Biochemist: The target is a DUF4286 domain-containing protein from Muribaculaceae: MLSAAIFNTTFYVERQHADRFLSWLRLTYIPEALASGMITDAMLMRLSEPPDPSAEAYALHLRAENASAANDWINTIGHSLIGLLAEEIGRERLLHFTTPMEQIEI

The starting binder is an antibody Fv: VH: QVQLVQSGAEVKKPGASVKVSCKAFGYTFTDFAIHWVRQAPGQGLEWVGWIKPENGETKYAQKFQGRVTMTRDTSISTAYMELSRLRSDDTAVYYCARTKFKFSFAPLAVWGQGTMVTVSS VL: DIQMTQSPSSVSASVGDRVTIACRASQDVGKYLNWYQQRPGKAPQLLIYAASNLDSGVPSRFSGSGSGTDFTLTINSLQPEDFATYYCQQSKSTPSTFGGGTKLEIK

Here is the predicted structure of the unmutated complex.
Amino acid sequence: MLSAAIFNTTFYVERQHADRFLSWLRLTYIPEALASGMITDAMLMRLSEPPDPSAEAYALHLRAENASAANDWINTIGHSLIGLLAEEIGRERLLHFTTPMEQIEI
Amino acid sequence: QVQLVQSGAEVKKPGASVKVSCKAFGYTFTDFAIHWVRQAPGQGLEWVGWIKPENGETKYAQKFQGRVTMTRDTSISTAYMELSRLRSDDTAVYYCARTKFKFSFAPLAVWGQGTMVTVSS
Amino acid sequence: DIQMTQSPSSVSASVGDRVTIACRASQDVGKYLNWYQQRPGKAPQLLIYAASNLDSGVPSRFSGSGSGTDFTLTINSLQPEDFATYYCQQSKSTPSTFGGGTKLEIK
């Protein structure tokens, strides 16, 4: 087991739909990720300076002990769940991508 | 069917201006940014700028600042790019392209057929 | 401005081959990297956005990877329709910039 693996999913959502996005994320995606057994912790952050004033930007860090299993969950079930979110708020209103990361010591 | 249809080819003298149109079909014109990208013969792609049709906001590459103007007419779902004080190295195919998402930085999913602008003395 | 460098500038390959095209950014562009295909005489078409997301309708033989400064487009099992020029584009910073292109030719 490597030191903690972090999967950062960056979301851009049209500003006027940010509250709906956050509600769906908190009530559906994050609970499903934590219930999977692949994800041990979640941290949601808003980016202070989004690249476009029409967008809100968020980073969701998902922590995992088994990076390979977590990566598989994210790219299969997680991807499908995000697809449902995109259907909820409109596919053109949500852009997302995931970057694998490794926590390193200060 | 989502489509962008551009105006026809233009031949211009150095020092003149050209205005290329880009008419949108099959979607709500004001919902997505329109980018302009040009391609000199045998060369790669060069970004010129974008316009948000909803409010007319624009952003231009520094190289074109002061020579390019992007506008739109929402009543006919048409974006325009005007380039002034033309010179021979402005000879290129000019493309309009619509973003995939409602964000101006988004990838360019729908492209017009291109408009050849030839500048010759 | 962020400079985008593609390599190779051209490649000859046969139907069925696996081809890899590289794109390097002069500065960190995160995942803001798109790939386009342009057939001769045609407008570019979006293939991949956010480094690895396939656009709707793009065949699964296309894949993208990378983050930061180094990116790769891979085409598995080339088909006749894949012979075209491929461009990467960063969309993190204004002006958005494209790579110089990679021409894929039939051997």

Where do they meet?

Structural biologist: On the target's strands around Y12 and L95, the loop around D52, and a helix carrying E92. CDR-H3 reaches across these, while the light chain covers Y12 and L95 to F97. Binder residues carry H: or L: for heavy or light chain, target residues have no prefix, and numbering is sequential along each chain. All structures and shifts in binding here are computed, not measured.

Biochemist: Take H:K102M, H:F105T, L:K31T and L:Y32W. H:K102 touches E92; H:F105 lies against Y12, P51, D52 and L95; both light-chain residues meet F97, and L:Y32 also hydrogen-bonds to Y12. Is binding tighter or looser?

Structural biologist: Far looser, by prediction. No reliable bound arrangement emerges, so the contacts cannot say which change is responsible.

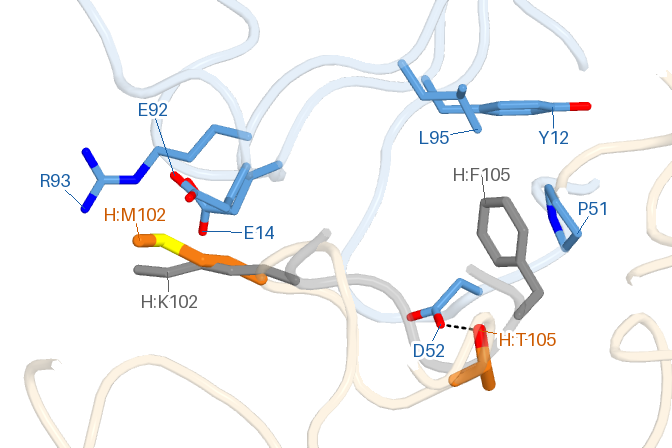
H:K102M and H:F105T near E92 and Y12, with old side chains gray, new ones orange and target residues blue. Each close-up shows one of several predicted models, with close polar atoms joined by dashes; the text follows the consensus of the predictions, so the two can differ.

Biochemist: H:F105R replaces that same ring, and L:N53S alters a residue hydrogen-bonded to the H96 backbone. Is binding gained or reduced?

Structural biologist: Greatly reduced in the model, with no dependable placement. A charge may sit poorly among Y12, P51 and L95, though neither change is isolated.

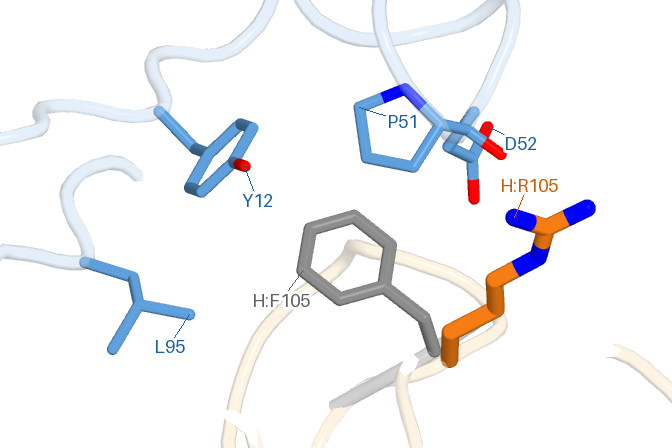
H:F105R laid onto the parent's pose, near Y12, P51, D52 and L95.

Biochemist: H:S104 hydrogen-bonds to D52, which H:F105 also touches. How does H:S104T with H:F105A compare with the parent, our best design so far?

Structural biologist: Its predicted affinity falls short. The geometry is uncertain, but alanine probably cannot fill the ring's space.

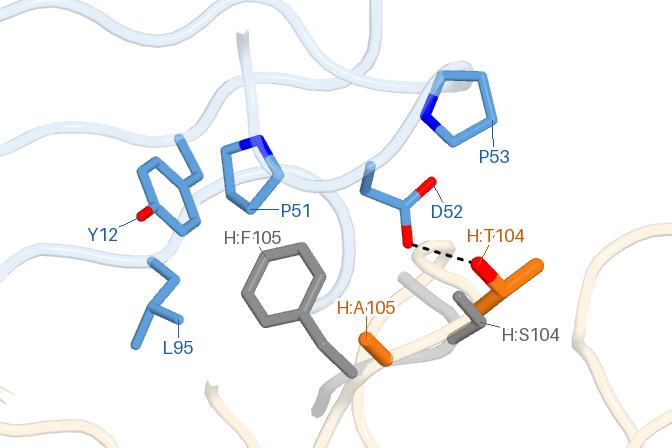
H:F105A and H:S104T near Y12, P51 and D52.

Biochemist: H:F103 nestles among Y12, V13, E14, A55, R93 and L95. L:K31 and L:Y32 meet F97, and L:Y49 meets L95. Are H:F103Y, L:K31S, L:Y32T and L:Y49V a help or a hindrance?

Structural biologist: A large predicted hindrance, with no trustworthy complex. The added hydroxyl may fit badly, or the shorter light-chain residues may lose packing.

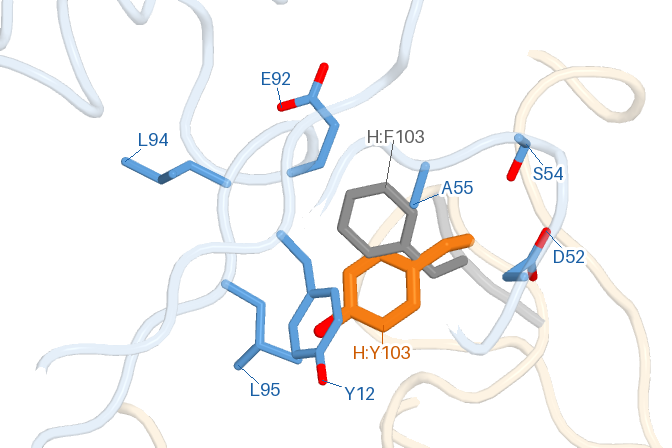
H:F103Y laid onto the parent's pose, near Y12, A55 and L95.

Biochemist: H:F32 rests on E92, and H:K52 forms a salt bridge with D52, also a partner of H:S104 and H:F105. Is binding preserved with H:F32V, H:K52Q, H:S104M and H:F105L?

Structural biologist: No, computed binding drops sharply, and the placement is unresolved. Disturbing so much around D52 at once is a plausible cause.

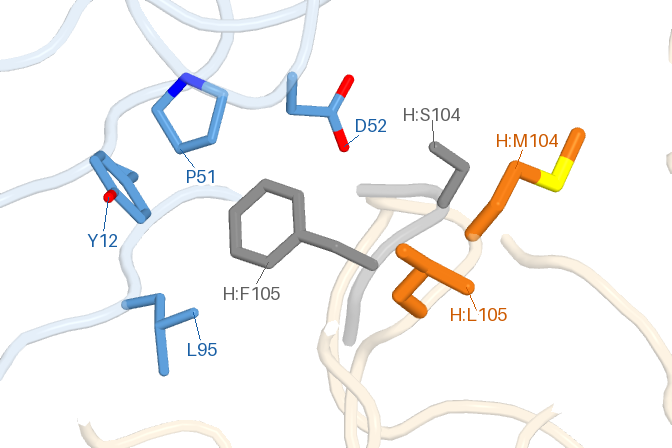
H:F105L and H:S104M near Y12, P51, D52 and L95.

Biochemist: H:K102 makes a backbone hydrogen bond with E92 and sits near positively charged R93. L:Y32 contacts Y12 and F97. Do H:K102R and L:Y32L tighten or loosen binding?

Structural biologist: They are predicted to tighten it greatly, and this design becomes the parent. Arginine keeps the backbone bond, packs against E14 and R93, and gains a salt bridge to E14. Leucine keeps F97 but gives up Y12, and H:F105 leaves L95. Arginine's broad, charged tip may gain enough to outweigh repulsion from R93, but the changes share the credit.

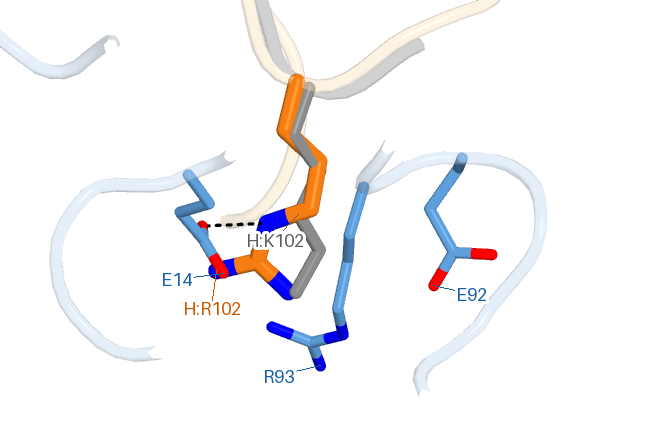
H:K102R beside E14, E92 and R93.

Biochemist: H:F103G and H:F105M remove the rings lying against Y12 and its neighbours. Is binding gained or reduced?

Structural biologist: Heavily reduced, the prediction says. No convincing complex forms, perhaps because glycine leaves a cavity and makes the loop floppier.

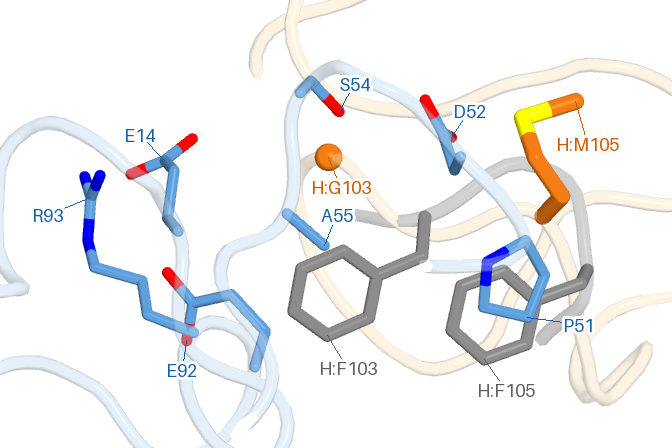
H:F103G and H:F105M laid onto the parent's pose, near E14, P51, D52 and A55.

Biochemist: In this parent, L:K31 touches F97 and hydrogen-bonds to the T98 backbone. How does L:K31Q compare?

Structural biologist: It closely matches the parent's predicted affinity and is not kept. Glutamine retains F97 and bonds to T99 instead, suggesting that positive charge is dispensable here.

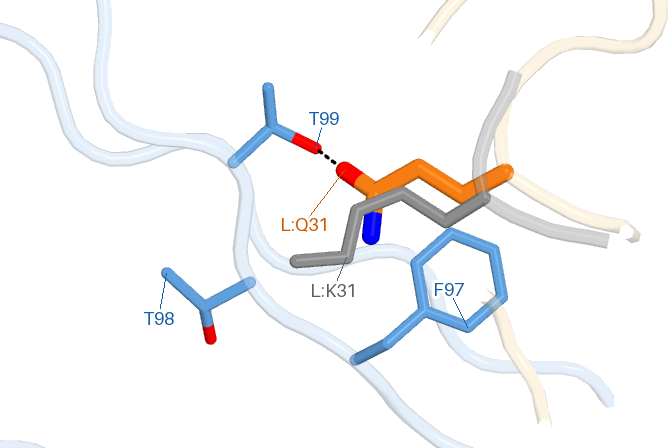
L:K31Q beside F97, T98 and T99.

Biochemist: H:F103 spans Y12 to E14, A55 and R93, while L:N53 bonds to the H96 backbone. What is the verdict on H:F103L with L:N53D?

Structural biologist: A hindrance, as modelled. Leucine retains only Y12, and aspartate just grazes H96. Contacts with S54, A55 and Y12 appear elsewhere, but H:F101 loses L94 and H:S104 loses its backbone bond to D52. Leucine is probably too small, and aspartate lacks asparagine's side-chain hydrogen-bond donor.

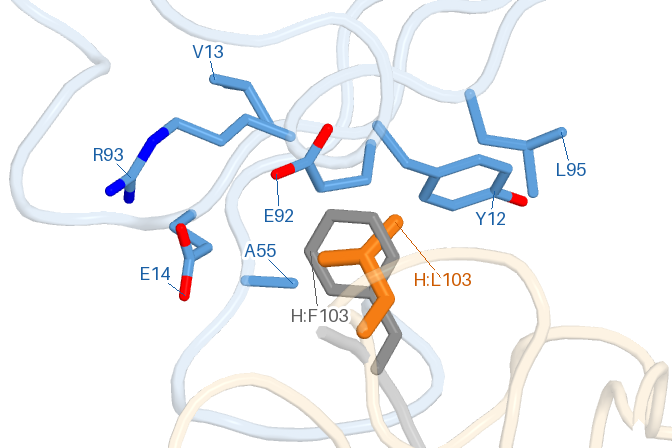
H:F103L among Y12, V13, E14, A55 and R93.

Biochemist: H:F101 lies against E92, L94 and L95. Is binding preserved with H:F101M?

Structural biologist: Yes, essentially preserved in the prediction, and the parent stays. Methionine holds E92 and L95, while H:F103 picks up L94 and H:F105 reaches A55. A sizeable nonpolar side chain seems sufficient.

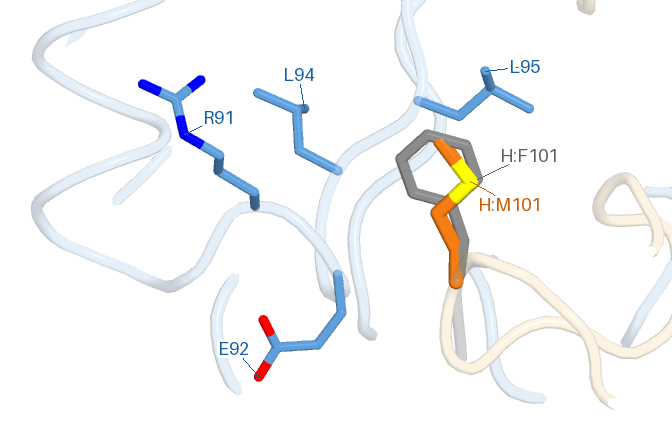
H:F101M near R91, E92, L94 and L95.

Biochemist: H:A33 has no consistent contact with the target. Does the H:A33Y design bind more tightly or more loosely?

Structural biologist: More tightly, by prediction, so it becomes the parent. Tyrosine hydrogen-bonds to D52, while H:K52 loses its salt bridge there. Carrying a hydroxyl out to that carboxylate apparently more than repays the loss.

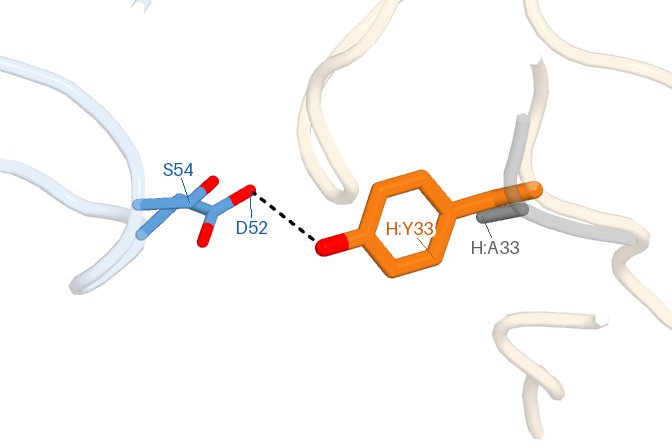
H:A33Y near D52 and S54.

Biochemist: H:F32 touches E92, H:R102 pairs with E14, and H:S104 and H:F105 hold the D52 loop. Is binding gained or reduced with H:F32V, H:R102K, H:S104G and H:F105Y?

Structural biologist: Sharply reduced in the model. Valine loses E92, glycine keeps only the backbone bond to D52, and tyrosine merely brushes P51 and D52. H:F103 loses E14 and R93, and H:D31 approaches the similarly charged E92. Lysine still pairs with E14, so that salt bridge seems unable to offset the lost packing.

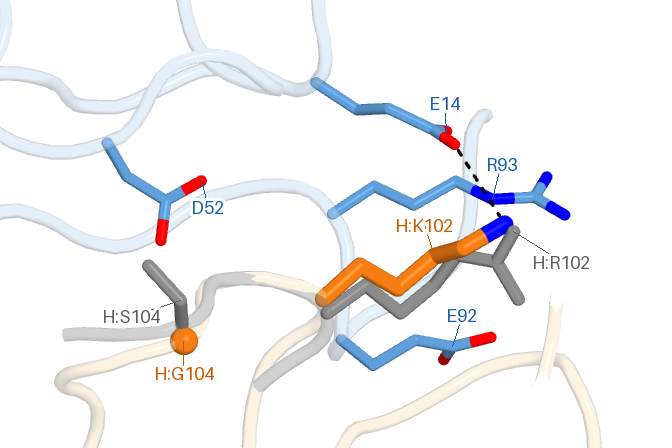
H:R102K and H:S104G near E14, D52, E92 and R93.

Biochemist: H:Y33 bonds to D52, and H:R102 has its salt bridge to E14. How does H:Y33G with H:R102H compare?

Structural biologist: It is expected to fall short of the parent. Glycine makes no lasting contact. Histidine hydrogen-bonds to E14 and R93 and keeps the E92 backbone bond, but forms no salt bridge. Either loss could explain the decline.

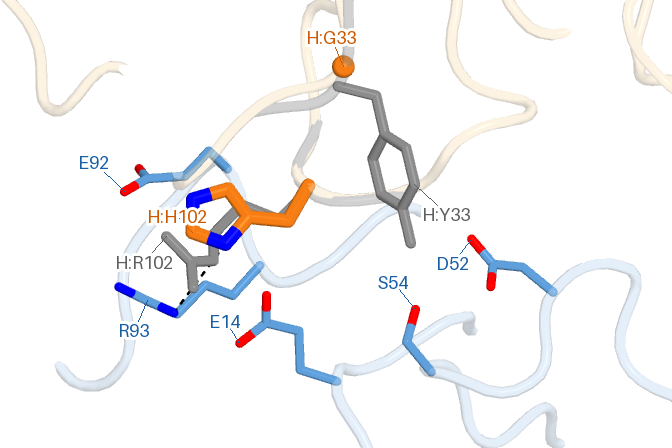
H:R102H and H:Y33G near E14, D52, E92 and R93.

Biochemist: H:F32 meets E92, H:Y33 and H:S104 bond to D52, and L:K31 rests on F97. Do H:F32M, H:Y33I, H:S104H and L:K31R help or hinder?

Structural biologist: They help predicted binding, and all pass into the new parent. Methionine keeps E92. Isoleucine lets go of D52, but the H:K52 salt bridge returns. Histidine lies against D52, keeps the backbone bond to it, and bonds to the P51 backbone. Arginine holds F97 and bonds to T99 and the T98 backbone. These longer polar side chains may supply the gain, though none is isolated.

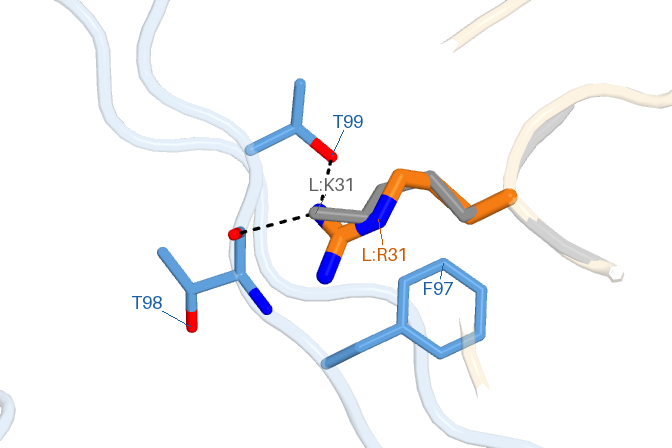
L:K31R beside F97, T98 and T99.

Biochemist: H:F101 and L:Y49 both touch L95, H:F105 covers Y12, P51 and D52, and L:R31 spans F97 to T99. Is binding preserved with H:F101V, H:F105M, L:R31F and L:Y49V?

Structural biologist: No, it is predicted to fall steeply. H:V101 loses L94, H:M105 loses D52, L:V49 loses L95, and L:F31 only rests on T99. H:H104 loses its P51 bond, and L:N53 shifts from H96 to F97 and T98. Thinner packing and lost hydrogen bonds probably both contribute.

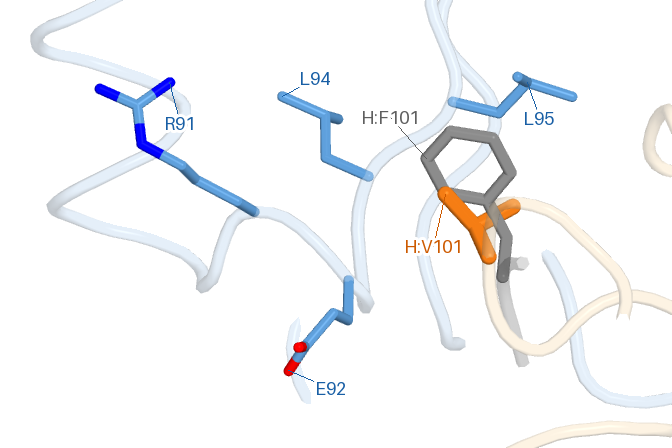
H:F101V near R91, E92, L94 and L95.

Biochemist: H:F101H and L:Y49M alter partners of L95, while H:R102K and H:F103A alter partners of E14 and R93. Tighter or looser?

Structural biologist: Much looser, as computed, with no credible placement. Stripping away three aromatic rings plausibly removes too much nonpolar surface.

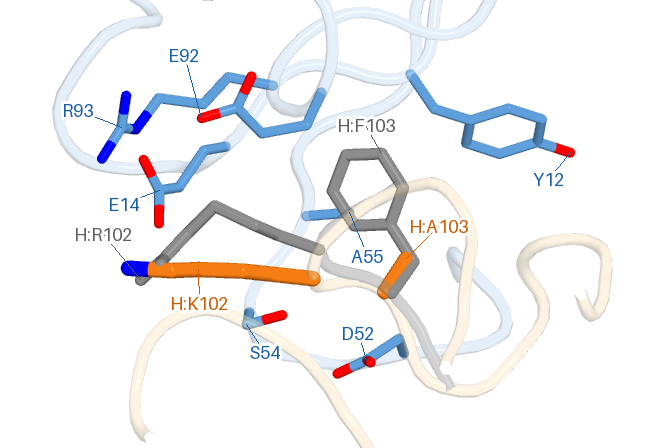
H:F103A and H:R102K laid onto the parent's pose, near Y12, E14, E92 and R93.

Biochemist: H:D31 sits near E92, another negative charge, and L:A50 touches F97. Is binding gained or reduced with H:D31E and L:A50W?

Structural biologist: Greatly reduced in the prediction, and the geometry is unclear. Tryptophan may crowd F97, while glutamate retains the unfavorable charge.

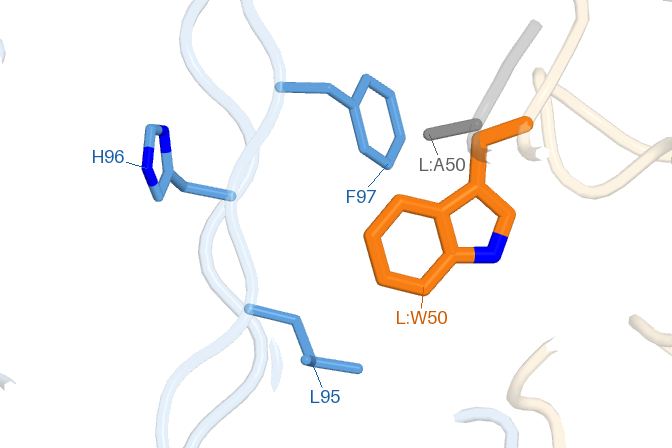
L:A50W near L95, H96 and F97.

Biochemist: Which design comes out best overall?

Structural biologist: The one carrying H:F32M, H:A33I, H:K102R, H:S104H, L:K31R and L:Y32L relative to the start. Its predicted binding is far better than the start's, and its interface is modelled with confidence.

Its sequence is: VH: QVQLVQSGAEVKKPGASVKVSCKAFGYTFTDMIIHWVRQAPGQGLEWVGWIKPENGETKYAQKFQGRVTMTRDTSISTAYMELSRLRSDDTAVYYCARTKFRFHFAPLAVWGQGTMVTVSS VL: DIQMTQSPSSVSASVGDRVTIACRASQDVGRLLNWYQQRPGKAPQLLIYAASNLDSGVPSRFSGSGSGTDFTLTINSLQPEDFATYYCQQSKSTPSTFGGGTKLEIK

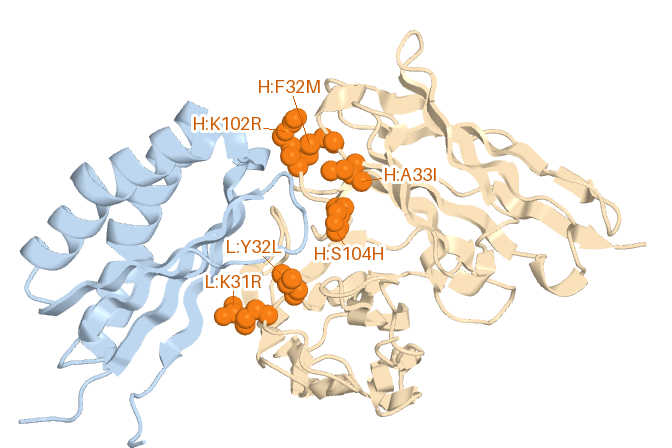
The whole final complex, with the target pale blue, the binder pale orange and side chains that differ from the start as orange spheres.

Biochemist: What does this target want from a binder?

Structural biologist: The predictions favor a nonpolar CDR-H3 core with polar contacts around it. Phenylalanines at H:103 and H:105 cover Y12 and its surroundings; every design replacing either fares worse, though always with other changes present. H:101 accepts phenylalanine or methionine against L95.

Around that core, they favor arginine at H:102, reaching E14 while its backbone bonds to E92. D52 suits histidine or serine at H:104, supported by lysine at H:52 or tyrosine at H:33. On the light chain, a long polar residue at L:31 can lie on F97 and bond to T98 or T99, while L:Y49 covers L95 and L:N53 bonds to the H96 backbone.

They argue against shrinking or adding polarity to the central rings, trimming L:Y49, and putting bulk at L:50 or an acid at L:53, although those warnings all rest on combined changes.